# HC and LC mutations in an antibody Fv against an archaeal RelE/StbE-family toxin

The target was an addiction module toxin of the RelE/StbE family from Archaea.

Target sequence: MSFDIVLTAESEKFIKKCDKQIRNRIIKSLRKLEKEPESGKPLTSILTGLWSLRIGGYRAIYQIKNSELIVVVIKIGHRKNVY

Starting antibody Fv, heavy chain (HC) and light chain (LC): VH: QVQLQESGPGLVKPSETLSLTCTVSGGSDSGLDILWGWIRQPPGKGLEWIGSIDHSGSTNYNPSLKSRVTISVDTSKNQFSLKMNSMTAADTAVYYCAREISIGFLSLGAQGTSYVDYWGQGTLVTVSS VL: QSALTQPPSVSGAPGQRVAISCTGSSANTGASNYVHWYQQLPRTAPKLLIYGTRHRPSGVPDRFSGSQSGTSASLVITGLQPEDEADYFCQSYDYSTRENVFGTGTKVTVL

Folding the sequences together gives this model.
């Protein structure tokens, strides 16, 4: 089954502030999670239950809600800052 | 579990102002954007959205009601309120408070949407002379 | 504010399939294509049934499903049960006007 990608307001604002080329790259990368939500890396310790997807110099932190078939993109930022 | 409970008078005279309060209890931090809304349903009829308020106090109202509606929030009491001026018999309805979730779905070009994930039990407000 | 169009009523025998349509006009060419669904049992408040066109919140039976094609959304109930007798409302969000728009409502009768 295919998942839908849901953006928090923080993630949406980040994407909207990106220039068009970076925004399209981020969107294209996030859409891969629609069929492969576990293609990122699972996080550990205090972030257990969350996932990370590398997007060039950026990173998306997301949660998979399997029973609802959604992926919630919690935060997007520069790789060194986003966590 | 989020719970919403309406309170206020069940009877309002024509031309007077309706004042309702919703008390929010329970719940969890979803990480999603939350709005607080009011929706009404005349007896035997459909649902009509009245308006919503976000955590910053920014409001959006149904244009047909906007001139006489005010929604406010009191975060210190976990409450939000509805005031509706110039009530008439046509305003007789069950009034629901609601928690709304505002999100964007990426699959349709990141367009925003809003839906109600929790409803209050509703309170009947009758406008009668 | 314009309402989304729903049939006034549909009916089915227990175990059967019923479908409820929800059709918008200008909202389908505008900002939001997602449709949400609410169940309202007699003399109770509405309850979220489907959000984002097809997603079931926890606790909603999988006999309820939603879909969208073109300018119309559909709620399908399979394996119809007597307790499914209720009013069903669709709802969309017009992103350009920031308005919640409800459907006209559909009464489901279980024969």
């Amino acid at each position: 089954m295919s998942f839908d990608i849901v953006l928090t307001a923080e993630s949406e604002k980040f994407i909207k502030k990106c220039d068009k080329q970076i925004r399209n790259r981020i969107i294209k990368s996030l859409r891969k999670l629609e069929k492969e939500p576990e293609s990122g890396k699972p996080l550990t310790s205090i972030l257990t239950g969350l996932w990370s997807l590398r997007i060039g110099g950026y990173r998306a932190i997301y949660q998979i809600k399997n029973s609802e078939l959604i992926v919630v993109v919690i935060k997007i930022g520069h790789r060194k800052n986003v966590y | 579990q989020v719970q919403l409970q309406e309170s206020g008078p069940g009877l309002v005279k024509p031309s007077e102002t309706l004042s309702l309060t919703c008390t929010v209890s329970g719940g969890s931090d979803s990480g999603l954007d939350i709005l607080w809304g009011w929706i009404r349903q005349p007896p035997g009829k459909g649902l009509e959205w009245i308006g919503s308020i976000d955590h910053s106090g920014s409001t959006n109202y149904n244009p047909s009601l906007k001139s006489r509606v005010t929604i406010s929030v009191d975060t210190s009491k976990n409450q939000f309120s509805l005031k509706m001026n110039s009530m008439t018999a046509a305003d007789t309805a069950v009034y629901y408070c609601a928690r709304e979730i505002s999100i964007g779905f990426l699959s349709l070009g990141a367009q925003g949407t809003s839906y109600v994930d929790y409803w209050g039990q509703g309170t009947l407000v009758t406008v009668s002379s | 504010q314009s309402a989304l169009t729903q049939p006034p009523s549909v009916s089915g025998a227990p175990g059967q399939r019923v479908a409820i349509s929800c059709t918008g006009s200008s909202a389908n060419t505008g900002a939001s294509n997602y449709v949400h669904w609410y169940q309202q049992l007699p003399r109770t408040a509405p309850k979220l049934l489907i959000y984002g066109t097809r997603h079931r919140p926890s606790g909603v039976p999988d006999r309820f499903s939603g879909s969208q094609s073109g300018t119309s959304a559909s709620l399908v109930i399979t394996g119809l049960q007597p307790e499914d007798e209720a009013d069903y409302f669709c709802q969309s969000y017009d992103y350009s006007t920031r308005e919640n728009v409800f459907g006209t409502g559909t009464k489901v009768t279980v024969l």

Structures and binding effects alike were calculated here, and none was measured. Antibody residues are numbered sequentially along each chain.

## The CDR-H3 loop and the LC edge

The first design carried HC L106I, in CDR-H3. It was assessed for binding to the target, and the variant was predicted to bind less strongly than the working design, which at this point was the starting antibody. HC L106 lay against I5 on a target strand and against I27 and L30 on a helix, while its backbone hydrogen-bonded with the backbone of I5. In the model, I106 kept all of these contacts and added R31. The listed contacts therefore do not explain the loss. L106 was retained.

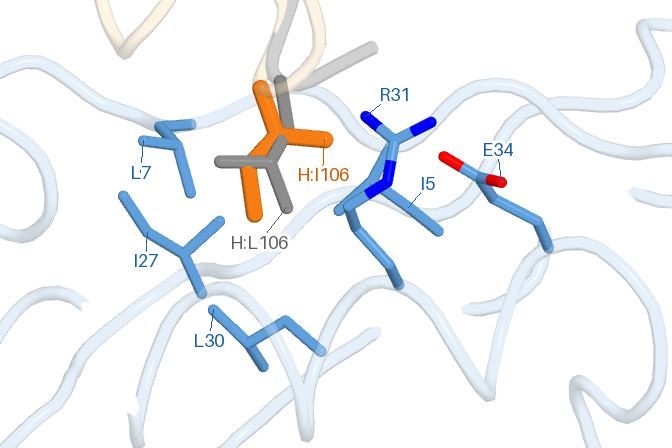
Close-up of HC L106I, with the old side chain in gray, the new one in orange and target residues, including I5, I27, L30 and R31, in blue. In every panel, a dashed line is a polar contact in that particular model; the text counts only contacts that most of the models share.

The next design introduced LC Y51K, at a framework position beside CDR-L2. With this mutation, the predicted affinity of the antibody for the target fell sharply. Y51 had hydrogen-bonded to the target's E68 and rested against both E68 and I70. With K51, the model gave no dependable placement of the antibody, so no new contacts can be described. Lysine could in principle pair with the acidic E68, but it has no aromatic ring to lay against I70, which may be why it was a poor substitute. The working design kept Y51.

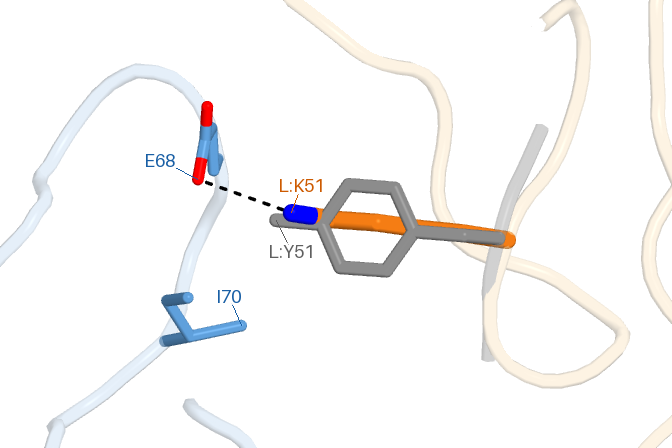
Close-up of LC Y51K near target residues E68 and I70.

HC F105L came next, one residue before L106. An antibody given this mutation would be expected to bind the target worse. F105 had covered D4 and V6, both on a target strand. L105 made only slight contact, with I5 and V6, and D4 was no longer covered. Leucine is smaller than phenylalanine and lacks its flat ring, so it probably filled this part of the surface less completely. F105 stayed in the working design.

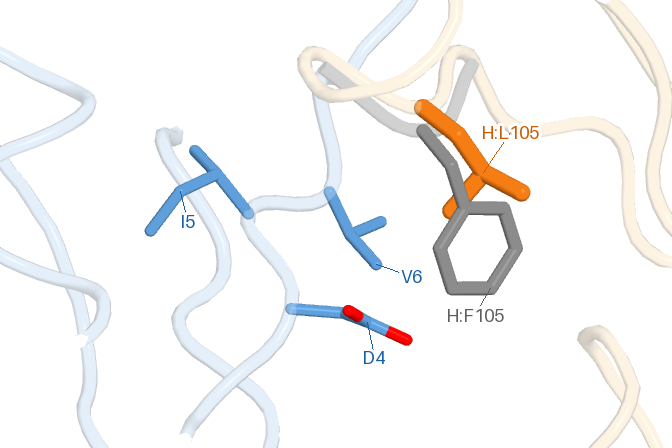
Close-up of HC F105L with target residues D4, I5 and V6.

LC H55Y altered a CDR-L2 residue. Its predicted effect on binding was strongly unfavorable. The H55 side chain had hydrogen-bonded to D4 and to the backbone of E68, and it had also rested against D4, L69 and I70. With Y55, the modelled complex was too uncertain for its contacts to be read. Tyrosine can also hydrogen-bond, but it is bulkier than histidine, and that extra size may not have been accommodated here. The working design was still the starting antibody.

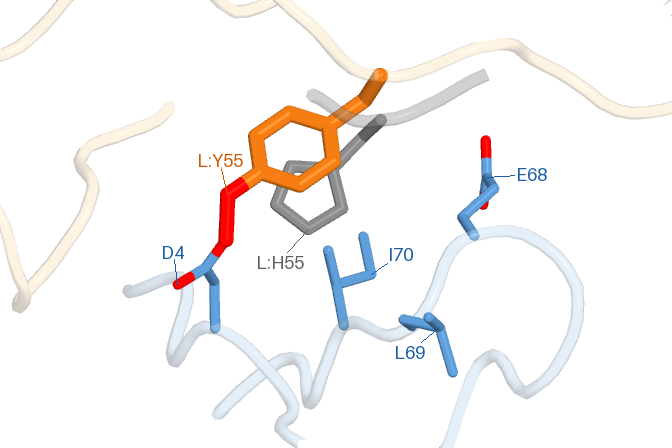
Close-up of LC H55Y with target residues D4, E68, L69 and I70.

## CDR-H1 and the LC edge

HC L32F replaced one hydrophobic CDR-H1 residue with a larger, aromatic one. The predictions placed it above the working design. L32 had only grazed V6, T8 and V72 of the target, whereas F32 sat firmly against V6, L7 and T8. Nearby, the backbone of HC G31 gained a hydrogen bond with the backbone of A9, while the side chain of HC D33 lost its own hydrogen bond to that backbone and its contact with A9. The wider hydrophobic contact from the larger ring probably outweighed the loss at D33. L32F was carried forward, and later designs were compared with this version.

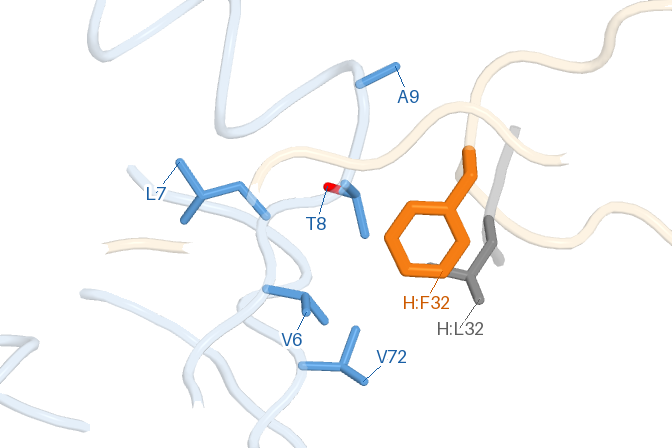
Close-up of HC L32F with target residues V6, L7, T8, A9 and V72.

The following design combined HC F32V with HC L106T. When its binding to the target was assessed, the pair was predicted to bind far less strongly than the working design. F32 had covered V6, L7 and T8, and L106 had reached I5, I27, L30 and R31. Neither V32 nor T106 could be placed reliably against the target. Both replacements are smaller, and threonine is also more polar than leucine, so a loss of hydrophobic contact is a reasonable inference. Because the mutations were made together, their separate shares are unknown. Neither was kept.

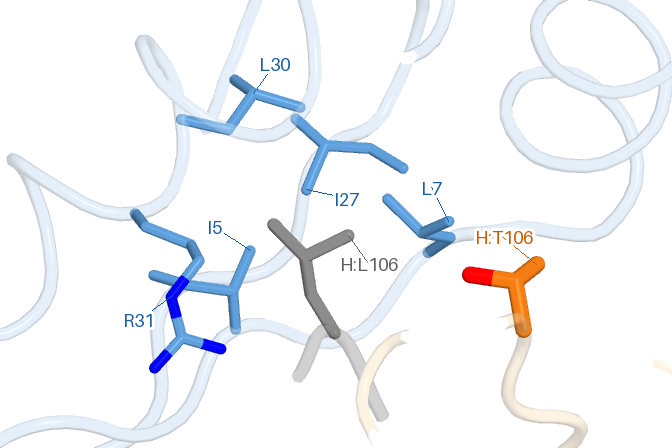
Close-up of HC L106T, laid onto the earlier design's pose, with target residues I5, L7, I27, L30 and R31.

LC Y51N returned to the framework position facing E68 and I70. With asparagine introduced, the predicted affinity for the target dropped by a wide margin. The hydrogen bond to E68 and the contacts with E68 and I70 belonged to the tyrosine, and the model offered no trustworthy arrangement for N51. Asparagine is polar but small and has no ring, so it probably could not replace the tyrosine's contact surface. Y51 remained.

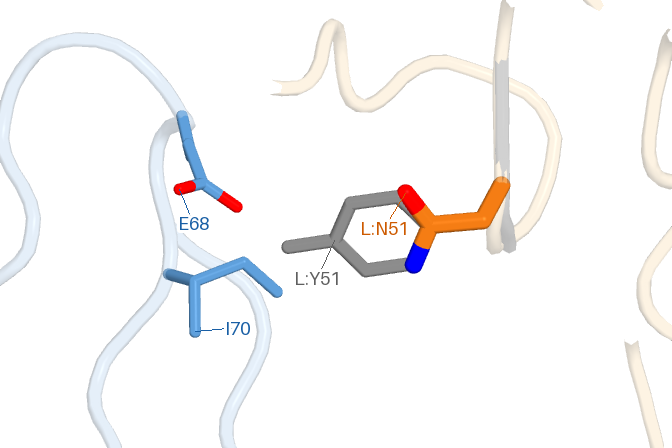
Close-up of LC Y51N, laid onto the earlier design's pose, with target residues E68 and I70.

LC R56L changed the CDR-L2 residue next to H55. An antibody given this mutation would likely bind the target about as well as before. R56 had made only marginal contact with S67 and E68, and L56 made a similarly faint one with E68 alone. With so little contact on either side of the change, even the loss of a positive charge seems to have mattered little. The mutation was not carried forward, and R56 stayed.

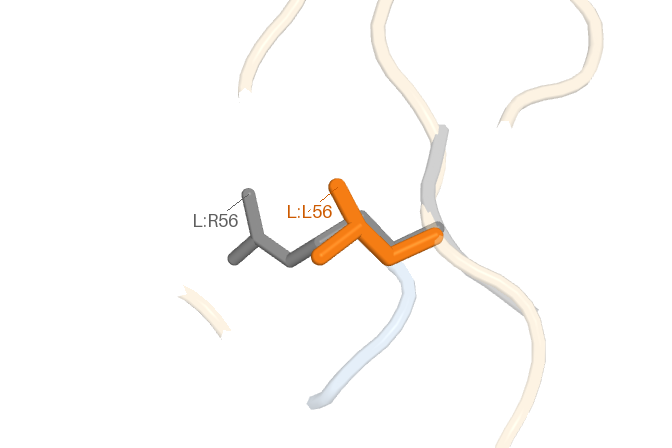
Close-up of LC R56L, where no target residue lies close enough to be drawn.

HC F32R put a long, charged side chain at the CDR-H1 position. Its predicted effect on binding was strongly unfavorable. R32 formed a salt bridge with the target's E68, but it also came close to K65, which carries the same positive charge. The contacts F32 had made with V6, L7 and T8 were gone. The D33 side chain regained its hydrogen bond to the backbone of A9, while the backbone hydrogen bond between G31 and A9 was lost. One salt bridge probably did not repay the lost hydrophobic contact and the repulsion from K65. F32 was retained.

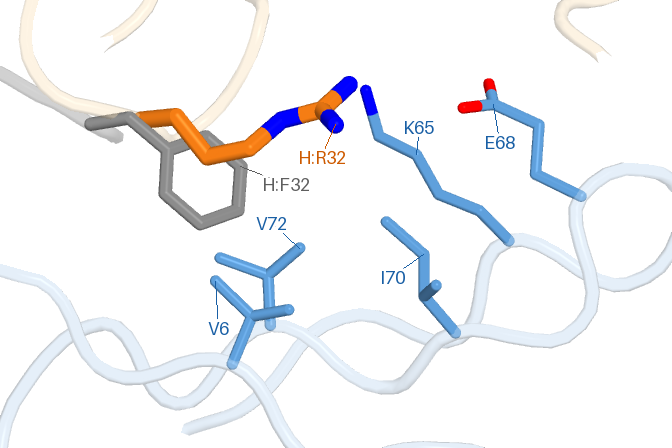
Close-up of HC F32R, with the old antibody laid onto the new pose and target residues V6, K65, E68, I70 and V72 shown.

LC Y51R tested another basic residue at the framework position. The predictions placed it far below the working design. As before, the tyrosine's hydrogen bond to E68 and its contacts with E68 and I70 were at stake, and the complex with R51 could not be modelled with confidence. Arginine, like lysine, offers a positive charge opposite E68 but no aromatic ring, so charge alone was probably not enough. The working design kept Y51.

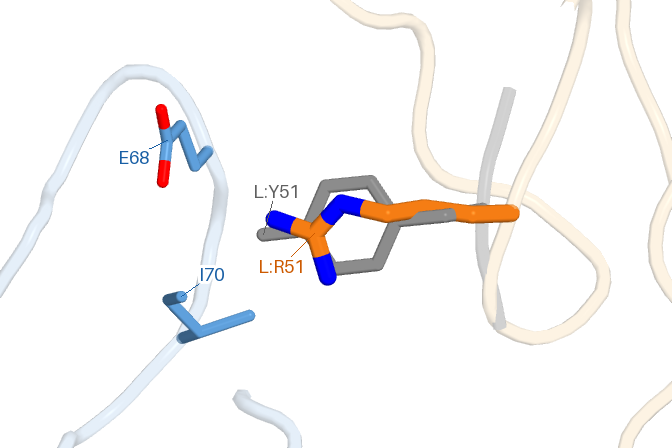
Close-up of LC Y51R near target residues E68 and I70.

## CDR-H3 from position 104 to position 110

HC G104I gave a side chain to a CDR-H3 glycine. In the assessment of binding to the target, this variant was predicted to bind more strongly than the working design. The backbone of G104 had hydrogen-bonded with the backbone of L7. I104 kept that bond, and its side chain also lay against E12 on a target helix. The added contact surface is the likely source of the gain. G104I joined L32F in the working design.

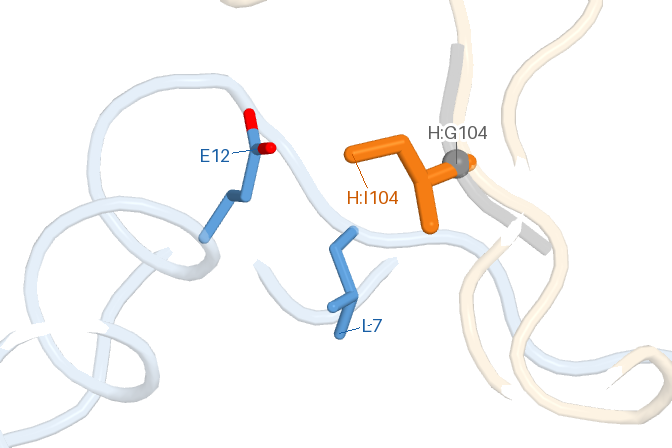
Close-up of HC G104I with target residues L7 and E12.

The next design paired HC L108P with HC A110F, both in CDR-H3. With the two mutations introduced, the predicted affinity for the target rose. Neither L108 nor P108 had a lasting contact with the target. A110 had none either, but F110 reached L7, E12, I15, K16 and I27. The side chain of HC S107 also gained hydrogen bonds to R31 and E34. The large new hydrophobic contact at F110 probably helped, but P108 may have contributed by shaping the loop, and the two effects were not separated. Both mutations were carried forward.

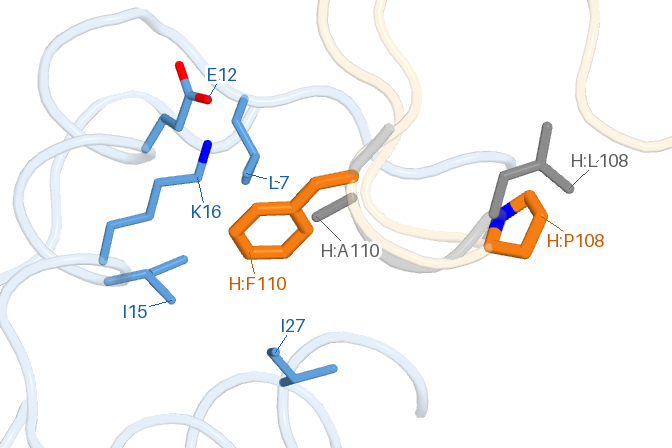
Close-up of HC L108P and A110F with target residues L7, E12, I15, K16 and I27.

HC L106A shortened the side chain at position 106. An antibody with this mutation would be expected to bind the target worse. L106 now touched I5, L7, I27, L30 and R31. A106 kept the backbone hydrogen bond with I5 and the contacts with I5 and L7, but lost I27, L30 and R31. S107 moved against R31 and F110 against R23, which evidently did not make up the difference. Alanine is probably too small to reach the helix residues. L106 was retained.

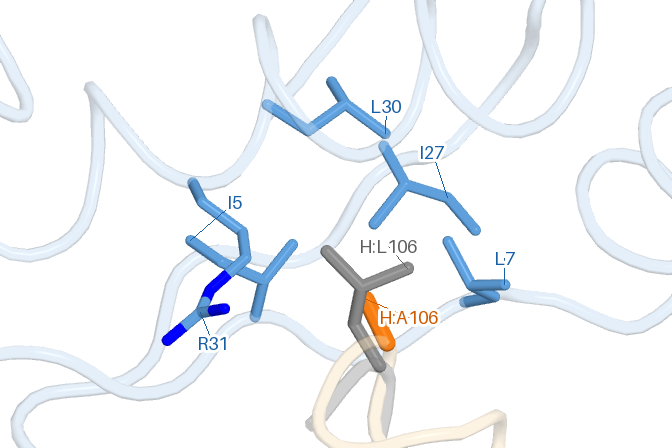
Close-up of HC L106A with target residues I5, L7, I27, L30 and R31.

HC S107E and HC F110Y were then introduced together. Their combined effect on binding was predicted to be unfavorable. S107 had hydrogen-bonded to R31 and E34, whereas E107 held no lasting contact with the target. F110 had touched L7, E12, I15, K16 and I27, but Y110 kept only I15 and I27. An acidic side chain near E34 may have been repelled, though the design does not show which mutation did more harm. The working design kept S107 and F110.

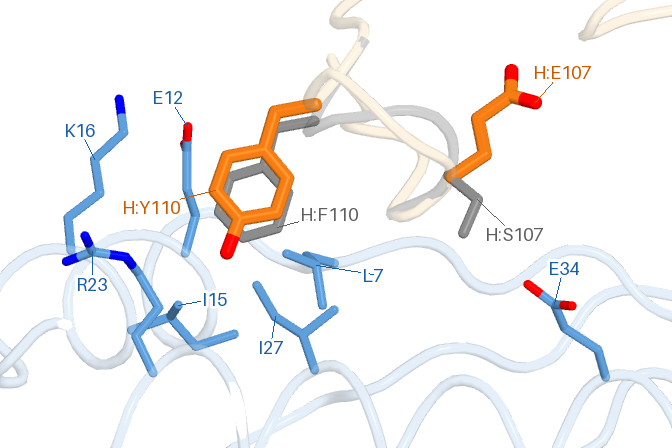
Close-up of HC S107E and F110Y with target residues including E12, I15, K16, I27 and E34.

## LC position 51 in the altered interface

LC Y51N was modelled again, now alongside HC F32, I104, P108 and F110. The predictions placed it below the working design. This time the antibody could be placed, but N51 made no lasting contact with the target, so the tyrosine's interactions with E68 and I70 were lost. Changes also appeared on the HC: F32 gave up L7, T8 and V72, while D33 gained T8 and a side-chain hydrogen bond to the backbone of A9, and I103 gained V6. The small asparagine probably could not span the space the tyrosine had filled. Y51 was kept.

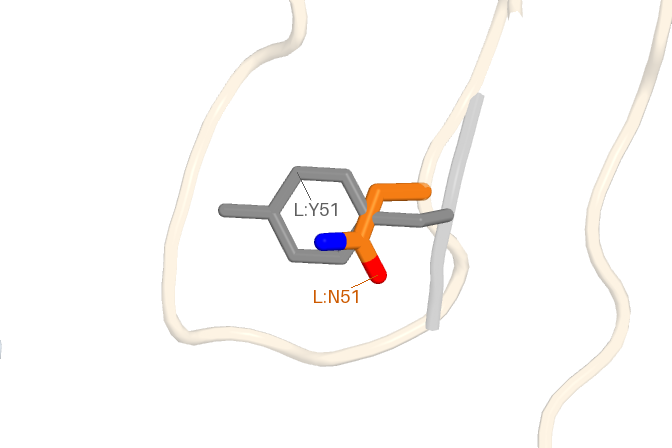
Close-up of LC Y51N, with the old antibody laid onto the new pose and no target residue close enough to be drawn.

## The final design

The best design overall was the starting antibody with HC L32F, G104I, L108P and A110F, and it was predicted to bind far more strongly than the start.

Final design: VH: QVQLQESGPGLVKPSETLSLTCTVSGGSDSGFDILWGWIRQPPGKGLEWIGSIDHSGSTNYNPSLKSRVTISVDTSKNQFSLKMNSMTAADTAVYYCAREISIIFLSPGFQGTSYVDYWGQGTLVTVSS VL: QSALTQPPSVSGAPGQRVAISCTGSSANTGASNYVHWYQQLPRTAPKLLIYGTRHRPSGVPDRFSGSQSGTSASLVITGLQPEDEADYFCQSYDYSTRENVFGTGTKVTVL

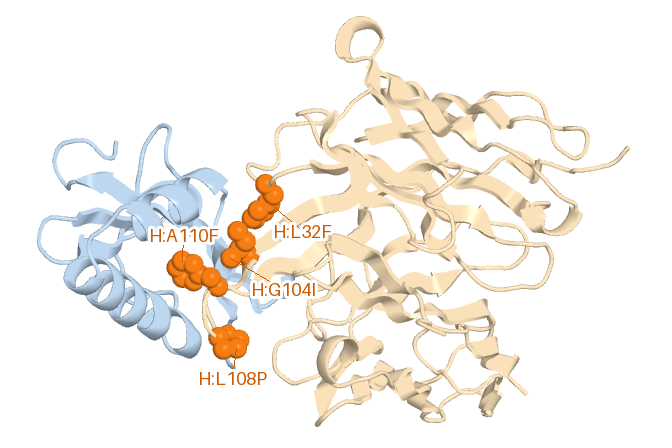
The whole final complex, with the target in pale blue, the antibody in pale orange and the side chains that differ from the start as orange spheres.

## What this target wants from a binder

The predictions favor a hydrophobic HC surface against the target's strand residues I5, V6 and L7 and the neighboring helices. At HC 32, phenylalanine was preferred to leucine, and arginine was strongly disfavored; valine failed only in a pair, so its own effect is uncertain. HC 104 favored isoleucine over glycine. HC 105 favored phenylalanine over leucine, and HC 106 favored leucine over both isoleucine and alanine.

At HC 110, a large aromatic residue looked useful, although phenylalanine arrived together with P108. Serine at HC 107 and phenylalanine at HC 110 were preferred as a pair to glutamate and tyrosine.

On the LC, Y51 was best kept: lysine, arginine and asparagine were all predicted to weaken binding, so neither positive charge nor small polar character replaced the tyrosine. H55 was preferred to tyrosine. R54 bonded with D4 and the backbone of S2 but was never varied, so its importance is untested. R56 appeared tolerant of change.

The predictions therefore advise against trimming the hydrophobic HC contacts, placing a positive charge near K65, or giving up the tyrosine that faces E68 and I70.